# Fitting a nanobody to an MmcQ/YjbR family protein

An aspartate juts from a helix near the N-terminus of the target, an MmcQ/YjbR family DNA-binding protein from a Clostridiales bacterium. That helix, the loop after it and the C-terminal tail form the site considered here, and the binder is a nanobody of 114 residues. All the structures and binding outcomes that follow are computed rather than measured.

Target sequence: MNPQEILDYCLTKPGAYLECPFGPEPICARVEGRIFAQVYPSRGWVTLKCEPVQGIIWREQYPQAVRHGYHCPLVQQPYNNTIHLDGMVENGLLLEMIRHSYNRALASLNRTARARVEKGDTAE

Starting nanobody: QVQLVETGGGLVQPGGSLRLSCTASGFTSPINKETWYRQAPGKQRELVAVITSLGGLTNYTDSVRGRFTISRDNTKNMVYLQMNSLKPEDTAVYYCNVNNSRSWGQGTQVTVSS

Predicted complex (target, then binder):
Amino acid sequence: MNPQEILDYCLTKPGAYLECPFGPEPICARVEGRIFAQVYPSRGWVTLKCEPVQGIIWREQYPQAVRHGYHCPLVQQPYNNTIHLDGMVENGLLLEMIRHSYNRALASLNRTARARVEKGDTAE
Amino acid sequence: QVQLVETGGGLVQPGGSLRLSCTASGFTSPINKETWYRQAPGKQRELVAVITSLGGLTNYTDSVRGRFTISRDNTKNMVYLQMNSLKPEDTAVYYCNVNNSRSWGQGTQVTVSS
């Protein structure tokens, strides 16, 4: 998958929207303000949230394509991977990684924020 | 001001079909995605379908997958929801939305009854 296809898939998630809070890239996918994907089109990278054990498993399976999160502080490294879009991680697994990241962002929301996502509402 | 107008609802028998239409105007930024939601009596509004503007990628809630099809006509700036094999459980007011807008239309009533 290329960076644009990743951004399109992110947009299919309930409540998802795109912003560029740090400049032209990364392009960030957010839900209720929580970032669940950071896409670097010029580099062919995507940074995704992960559960720490699952994140280790993926880095061990793809040690060249799946690395510690780019510009990730040391305390946050267990929860983030940067995936290089070089074809080593096949598309089905990449979609799974994106779903995993979105679900972690959603789980970090309180009940009221999750309800807004389900109903298509936005915070005031 | 964003304006959303839904049309095409009606009364149909189980197994019937309807095609809903949505027009959107008053946007100050590009449309990235369009969604259909529905709200049944006594229930909260729920997502039904989404289509992305650039790639045309679609997704559906499980209860309508295979029966409903979301599509876009870029020349008319219209979004459609083709609803086939309708069931009584599909009875709801249907709403469209663009870019997670805070603005909502009045919706269009779909009633599936014998």

Residues are numbered sequentially along each chain, without an antibody numbering scheme, which makes the aspartate D8. In the starting model, the nanobody's CDR2 lies along the target helix from Q4 to T12. CDR1 reaches the end of that helix and the loop beyond, while CDR3 touches both loop and tail. The binder's framework residues Y37, Q44, R45 and W104 meet the target's K119 to D121.

## The CDR3 base and the helix face

In round 1, the binder is changed by N97→T at the base of CDR3, and what follows is a large loss of predicted binding. N97 only grazes target G120, and threonine finds no lasting partner. Nearby, binder R102 loses its hydrogen bond to the backbone of target A123, while it and binder N100 pick up other contacts. The branched threonine may alter how CDR3 sits, although these shifts hardly explain so large a penalty.

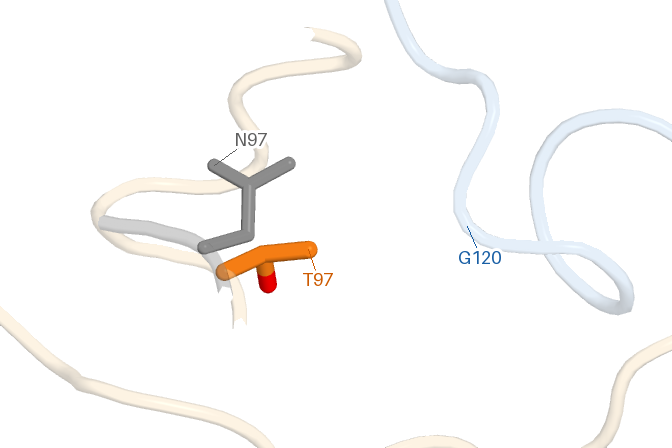
N97→T beside target G120, with the old side chain in gray, the new one in orange and the target residue in blue. In every panel, a dashed line is a polar contact in that particular model; the text counts only contacts that most of the models share.

From what the model says, round 2's G55→R in CDR2 likely diminishes binding severely. Glycine's backbone hydrogen bond to target D8 disappears, as does the packing of binder K33 against target L11. Arginine lies against target E5 and D8 and forms a salt bridge with E5. Pairing charges on this acidic face apparently cannot repay the disturbance.

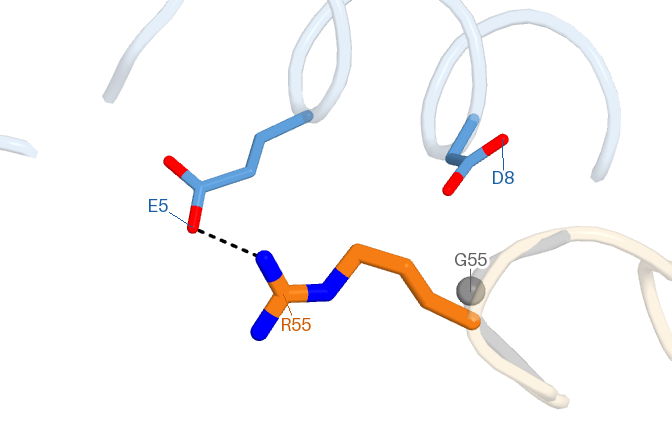
G55→R with target E5 and D8.

In round 3, the L57→Y variant's predicted affinity sinks far below that of the starting design. This CDR2 leucine rests on target D8, Y9 and T12. With tyrosine, the model gives no reliable placement. The ring may be too bulky for the spot, but there are no trustworthy contacts to confirm it.

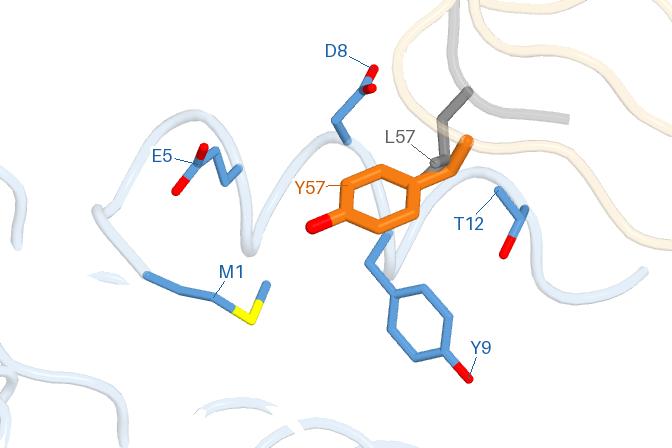
L57→Y with target M1, E5, D8, Y9 and T12.

## CDR1 and the CDR2 turn

Consider N32→K in CDR1, the mutation of round 4. It is predicted to help binding. Asparagine leans on target L11, whereas lysine has no steady partner, and binder K33 also loses its packing against L11 in this model. The contacts do not explain the gain, though extra positive charge near an acidic helix could contribute. K32 is carried forward.

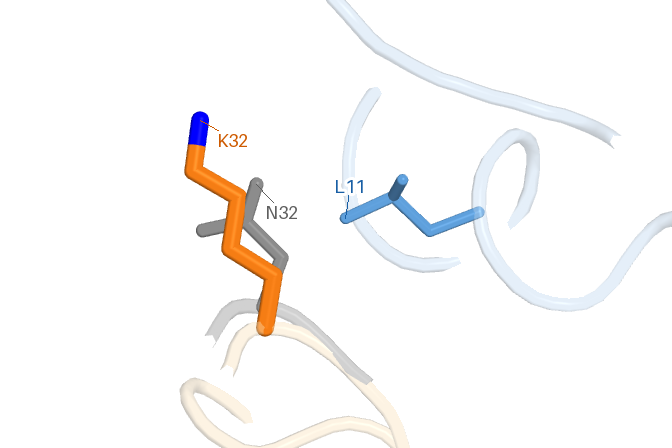
N32→K beside target L11.

With G55→L in round 5, modelled binding improves. Leucine keeps the backbone hydrogen bond to target D8 and adds packing against E5 and D8, although binder L57 slips off target T12. Even acidic side chains have methylene groups on which a nonpolar neighbor can rest. The contrast with arginine suggests that covering them pays as long as the backbone bond survives. L55 joins K32 in the best design so far.

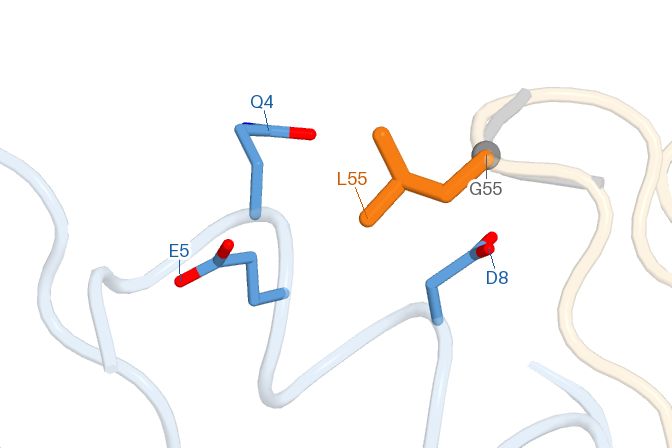
G55→L with target Q4, E5 and D8.

Round 6 changes the binder by L55→M, with no net effect on predicted binding. Methionine covers the same target residues, E5 and D8, and preserves the backbone bond. Added packing by binder K32, L54 and L57 brings no evident benefit. The two nonpolar side chains seem interchangeable here, and leucine stays.

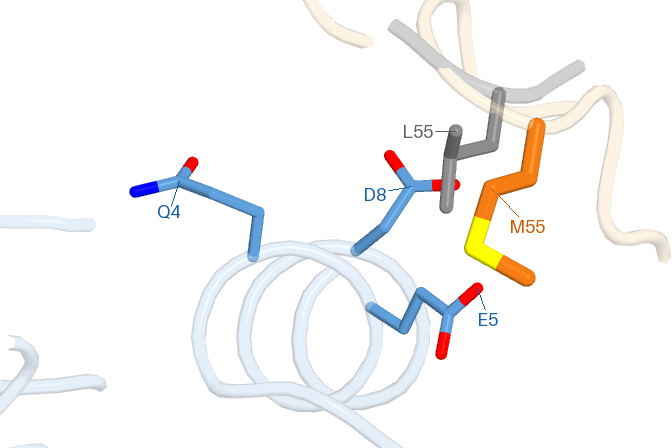
L55→M with target Q4, E5 and D8.

According to the model, G56→Y in round 7 likely has no effect on binding. Glycine and tyrosine alike only brush target D8. This CDR2 position appears to have room for a ring but nothing for it to rest on, and glycine is retained.

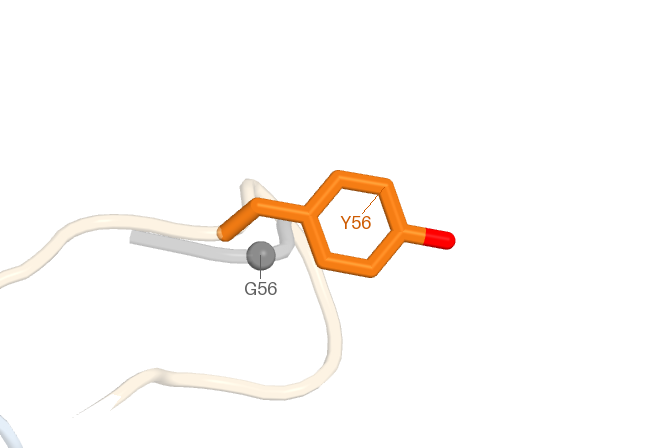
G56→Y, with no target residue near enough to be drawn.

## The loop beyond the helix

In round 8, the K33→V variant's computed affinity falls far below that of the best design so far. From CDR1, lysine hydrogen-bonds to the backbone of target L11, K13 and A16. Valine cannot make these bonds and scarcely reaches L11, and binder R45 also loses its bond to the backbone of target K119. Helix ends often leave carbonyl oxygens exposed, and an ammonium group on a long stalk is probably well suited to gathering them.

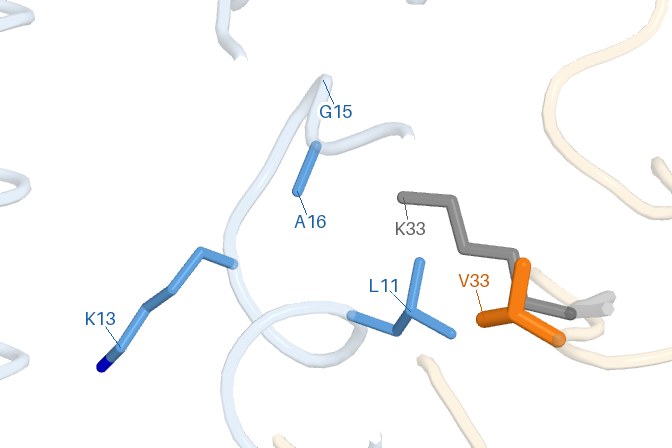
K33→V with target L11, K13, G15 and A16.

Take round 9, which pairs V50→I in CDR2 with N100→Q in CDR3. Together they help predicted binding. Isoleucine sits against target T12 as valine does, while glutamine stays against target G15 but gives up asparagine's hydrogen bond to the A16 backbone. Elsewhere, binder T52 now reaches target T12, and binder L54 gains packing and a backbone hydrogen bond with target D8. CDR2 may be seated more snugly, but neither mutation can be credited alone. Both are carried forward.

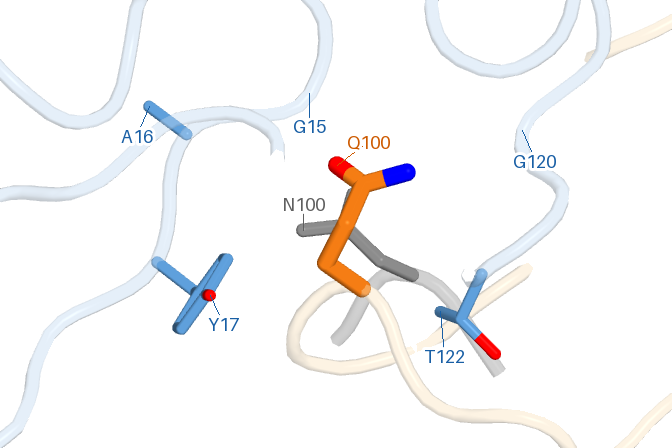
N100→Q with target G15, A16, Y17, G120 and T122.

## Along the helix and around its end

As for L55→G in round 10, predicted binding suffers. The restored glycine still bonds to target D8 through its backbone, but the packing against E5 and D8 is gone. Binder L54 loses its bond to D8 too, and binder R45 loses its links to target K119 and D121. The reversal supports the idea that the leucine side chain helps seat the nanobody, and L55 remains.

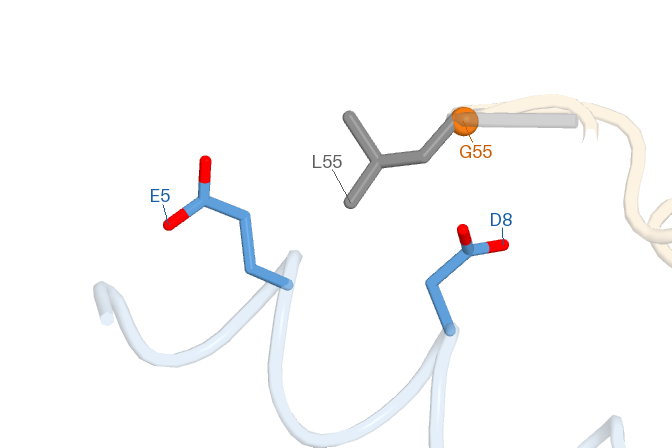
L55→G with target E5 and D8.

In round 11, the binder is changed by K33→E and G56→L. What follows is a severe impairment of predicted binding. The model cannot place the variant with confidence, so its contacts are unknown. Glutamate cannot donate lysine's hydrogen bonds and would point a negative charge at the target's backbone oxygens. That makes it the likelier culprit, although the pair is not separated. Neither mutation is kept.

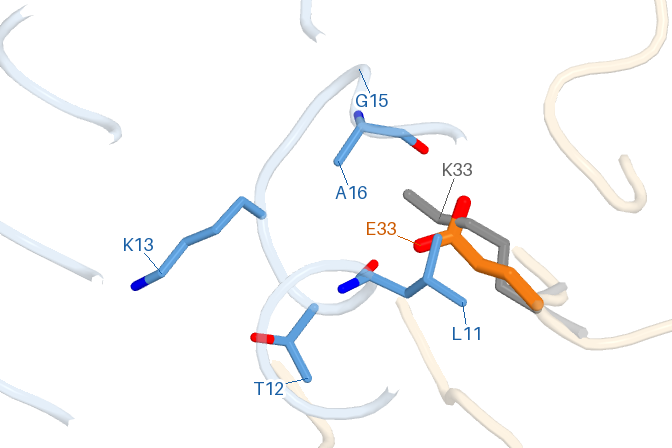
K33→E, with the variant laid onto the earlier design's pose, near target L11, T12, K13, G15 and A16.

The model indicates that L57→S, in round 12, likely diminishes binding. In the best design so far, leucine spans target D8, Y9 and T12. Serine trades that packing for a hydrogen bond to D8, while binder L54 loses its own bond to the same aspartate. An exposed hydrogen bond must compete with water and is probably worth less than the surface leucine buries.

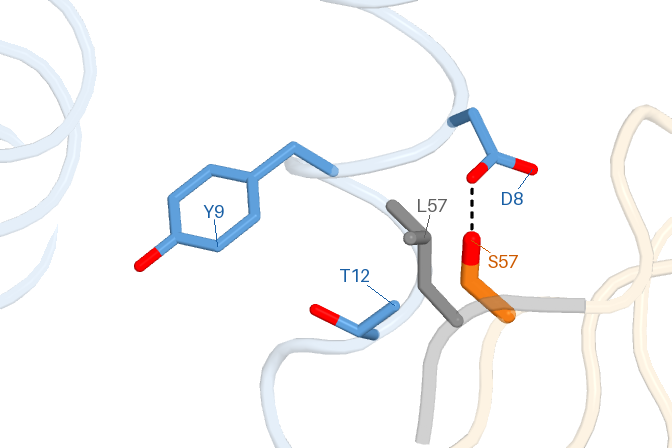
L57→S with target D8, Y9 and T12.

In round 13, the predicted affinity of the variant carrying K33→R and L57→M drops below that of the best design so far. Arginine keeps the bonds to the backbone of target L11 and K13 but misses A16. Methionine shifts along the target helix, touching E5 and leaving T12. Binder L54 loses its hold on the helix, and new contacts from binder I50 to target P14 and from binder Q100 to target G120 do not compensate. Either mutation could be responsible.

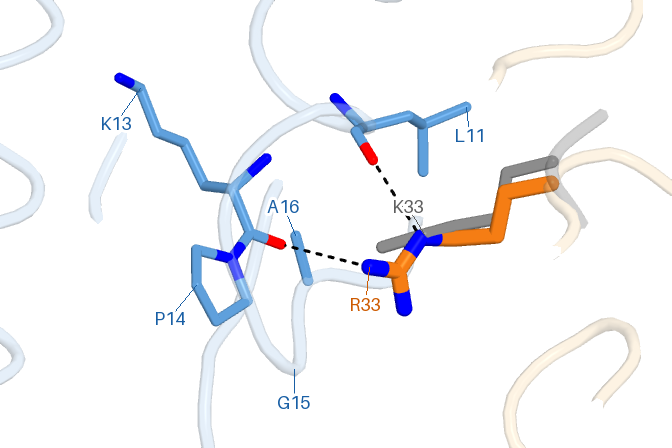
K33→R with target L11, K13, P14, G15 and A16.

Now consider L57→D, in round 14. It is expected to hurt binding. Aspartate still touches target D8, but this brings like charges together and abandons Y9 and T12. Binder T52 and L54 lose helix contacts as well. Repulsion may contribute, yet uncharged serine also does worse than leucine, so lost nonpolar packing is the simpler common explanation. L57 stays.

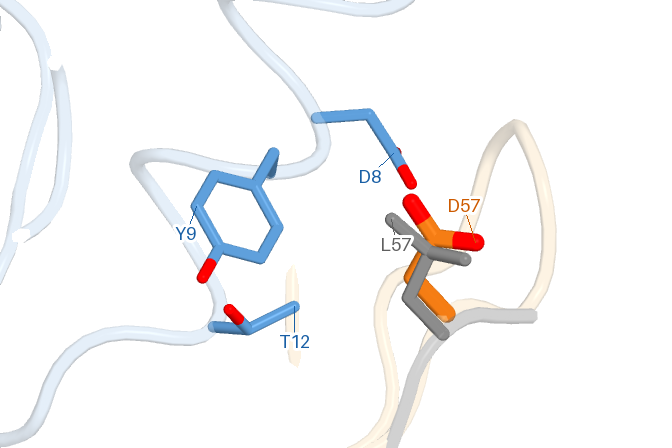
L57→D with target D8, Y9 and T12.

## The CDRs across loop and helix

In the case of Q100→T, in round 15, modelled binding is essentially unaffected. Glutamine's packing against target G15 gives way to glancing contact with A16 and T122, while binder I50 picks up target P14. This CDR3 position appears fairly tolerant, and glutamine is kept.

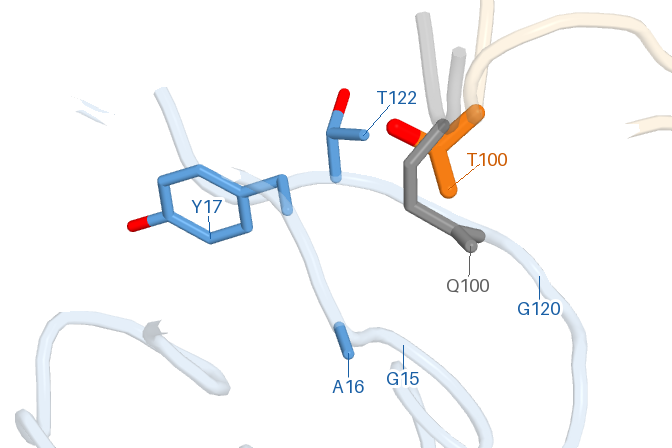
Q100→T with target G15, A16, Y17, G120 and T122.

Round 16 changes the binder by K32→H and L55→F, and the predicted result is weaker binding. Histidine, like lysine, only skims target L11 and L18. Phenylalanine keeps leucine's contacts and extends to target Q4, but neighboring binder L54 loses its packing and backbone bond with target D8. The ring may crowd the CDR2 turn, or the loss of charge at position 32 may matter. Both mutations are dropped.

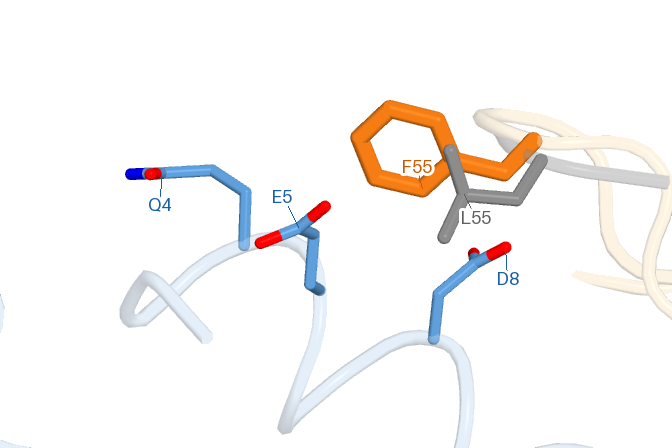
L55→F with target Q4, E5 and D8.

From what the model says, K33→Q with L54→H, in round 17, likely weakens binding. Histidine reproduces leucine's contacts with target Q4 and D8. Glutamine bonds to the backbone of target L11 and A16 but not K13, and binder R45 loses its links to target K119 and D121. An incomplete, uncharged substitute for lysine would fit the other results at position 33, though a cost from histidine cannot be excluded.

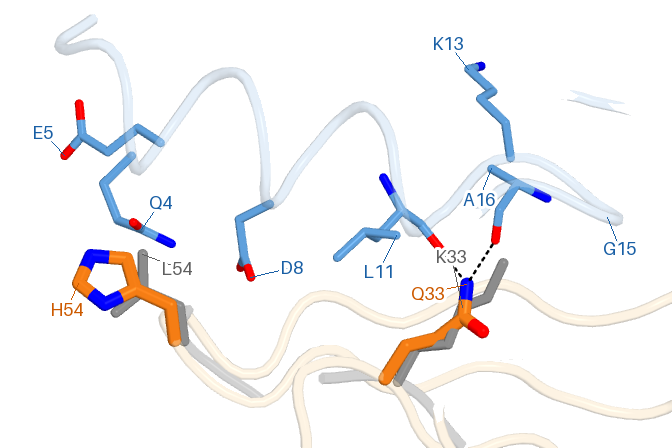
K33→Q and L54→H with target Q4, E5, D8, L11, K13, G15 and A16.

## The whole interface

The best design overall is that of round 9. It carries N32→K, V50→I, G55→L and N100→Q, and it is predicted to bind far better than the starting nanobody, with a confidently modelled interface.

Final nanobody: QVQLVETGGGLVQPGGSLRLSCTASGFTSPIKKETWYRQAPGKQRELVAIITSLLGLTNYTDSVRGRFTISRDNTKNMVYLQMNSLKPEDTAVYYCNVNQSRSWGQGTQVTVSS

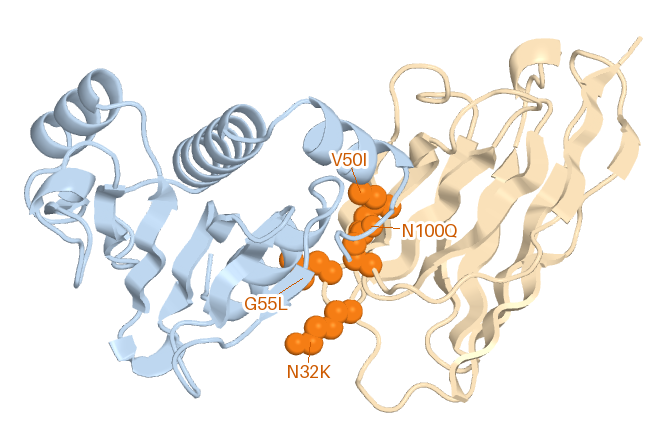
The final complex, with the target in pale blue, the binder in pale orange and the side chains that differ from the start as orange spheres.

At the end of the target helix, the predictions favor lysine at binder position 33, bonding to the backbone of target L11, K13 and A16. Every variant that replaces it fares worse, although only valine is tested alone.

Along the helix, they favor medium-sized nonpolar side chains on a CDR2 that bonds to target D8 through binder T52 and the backbone of positions 54 and 55. Leucine or methionine suits position 55, and leucine suits 57. The models also prefer lysine to asparagine at binder position 32, and they favor I50 and Q100 as a pair. Position 56 tolerates tyrosine, and position 100 tolerates threonine.

At the target's tail, binder Y37, Q44, R45, R102 and W104 supply contacts, including the salt bridge from R45 to target D121, but no round tests alternatives to them.

The predictions argue against threonine at binder position 97, glycine or arginine at 55, and tyrosine, serine or aspartate at 57. On this target, they give no reward for a new salt bridge or hydrogen bond that comes at the expense of the packing and backbone bonds around D8.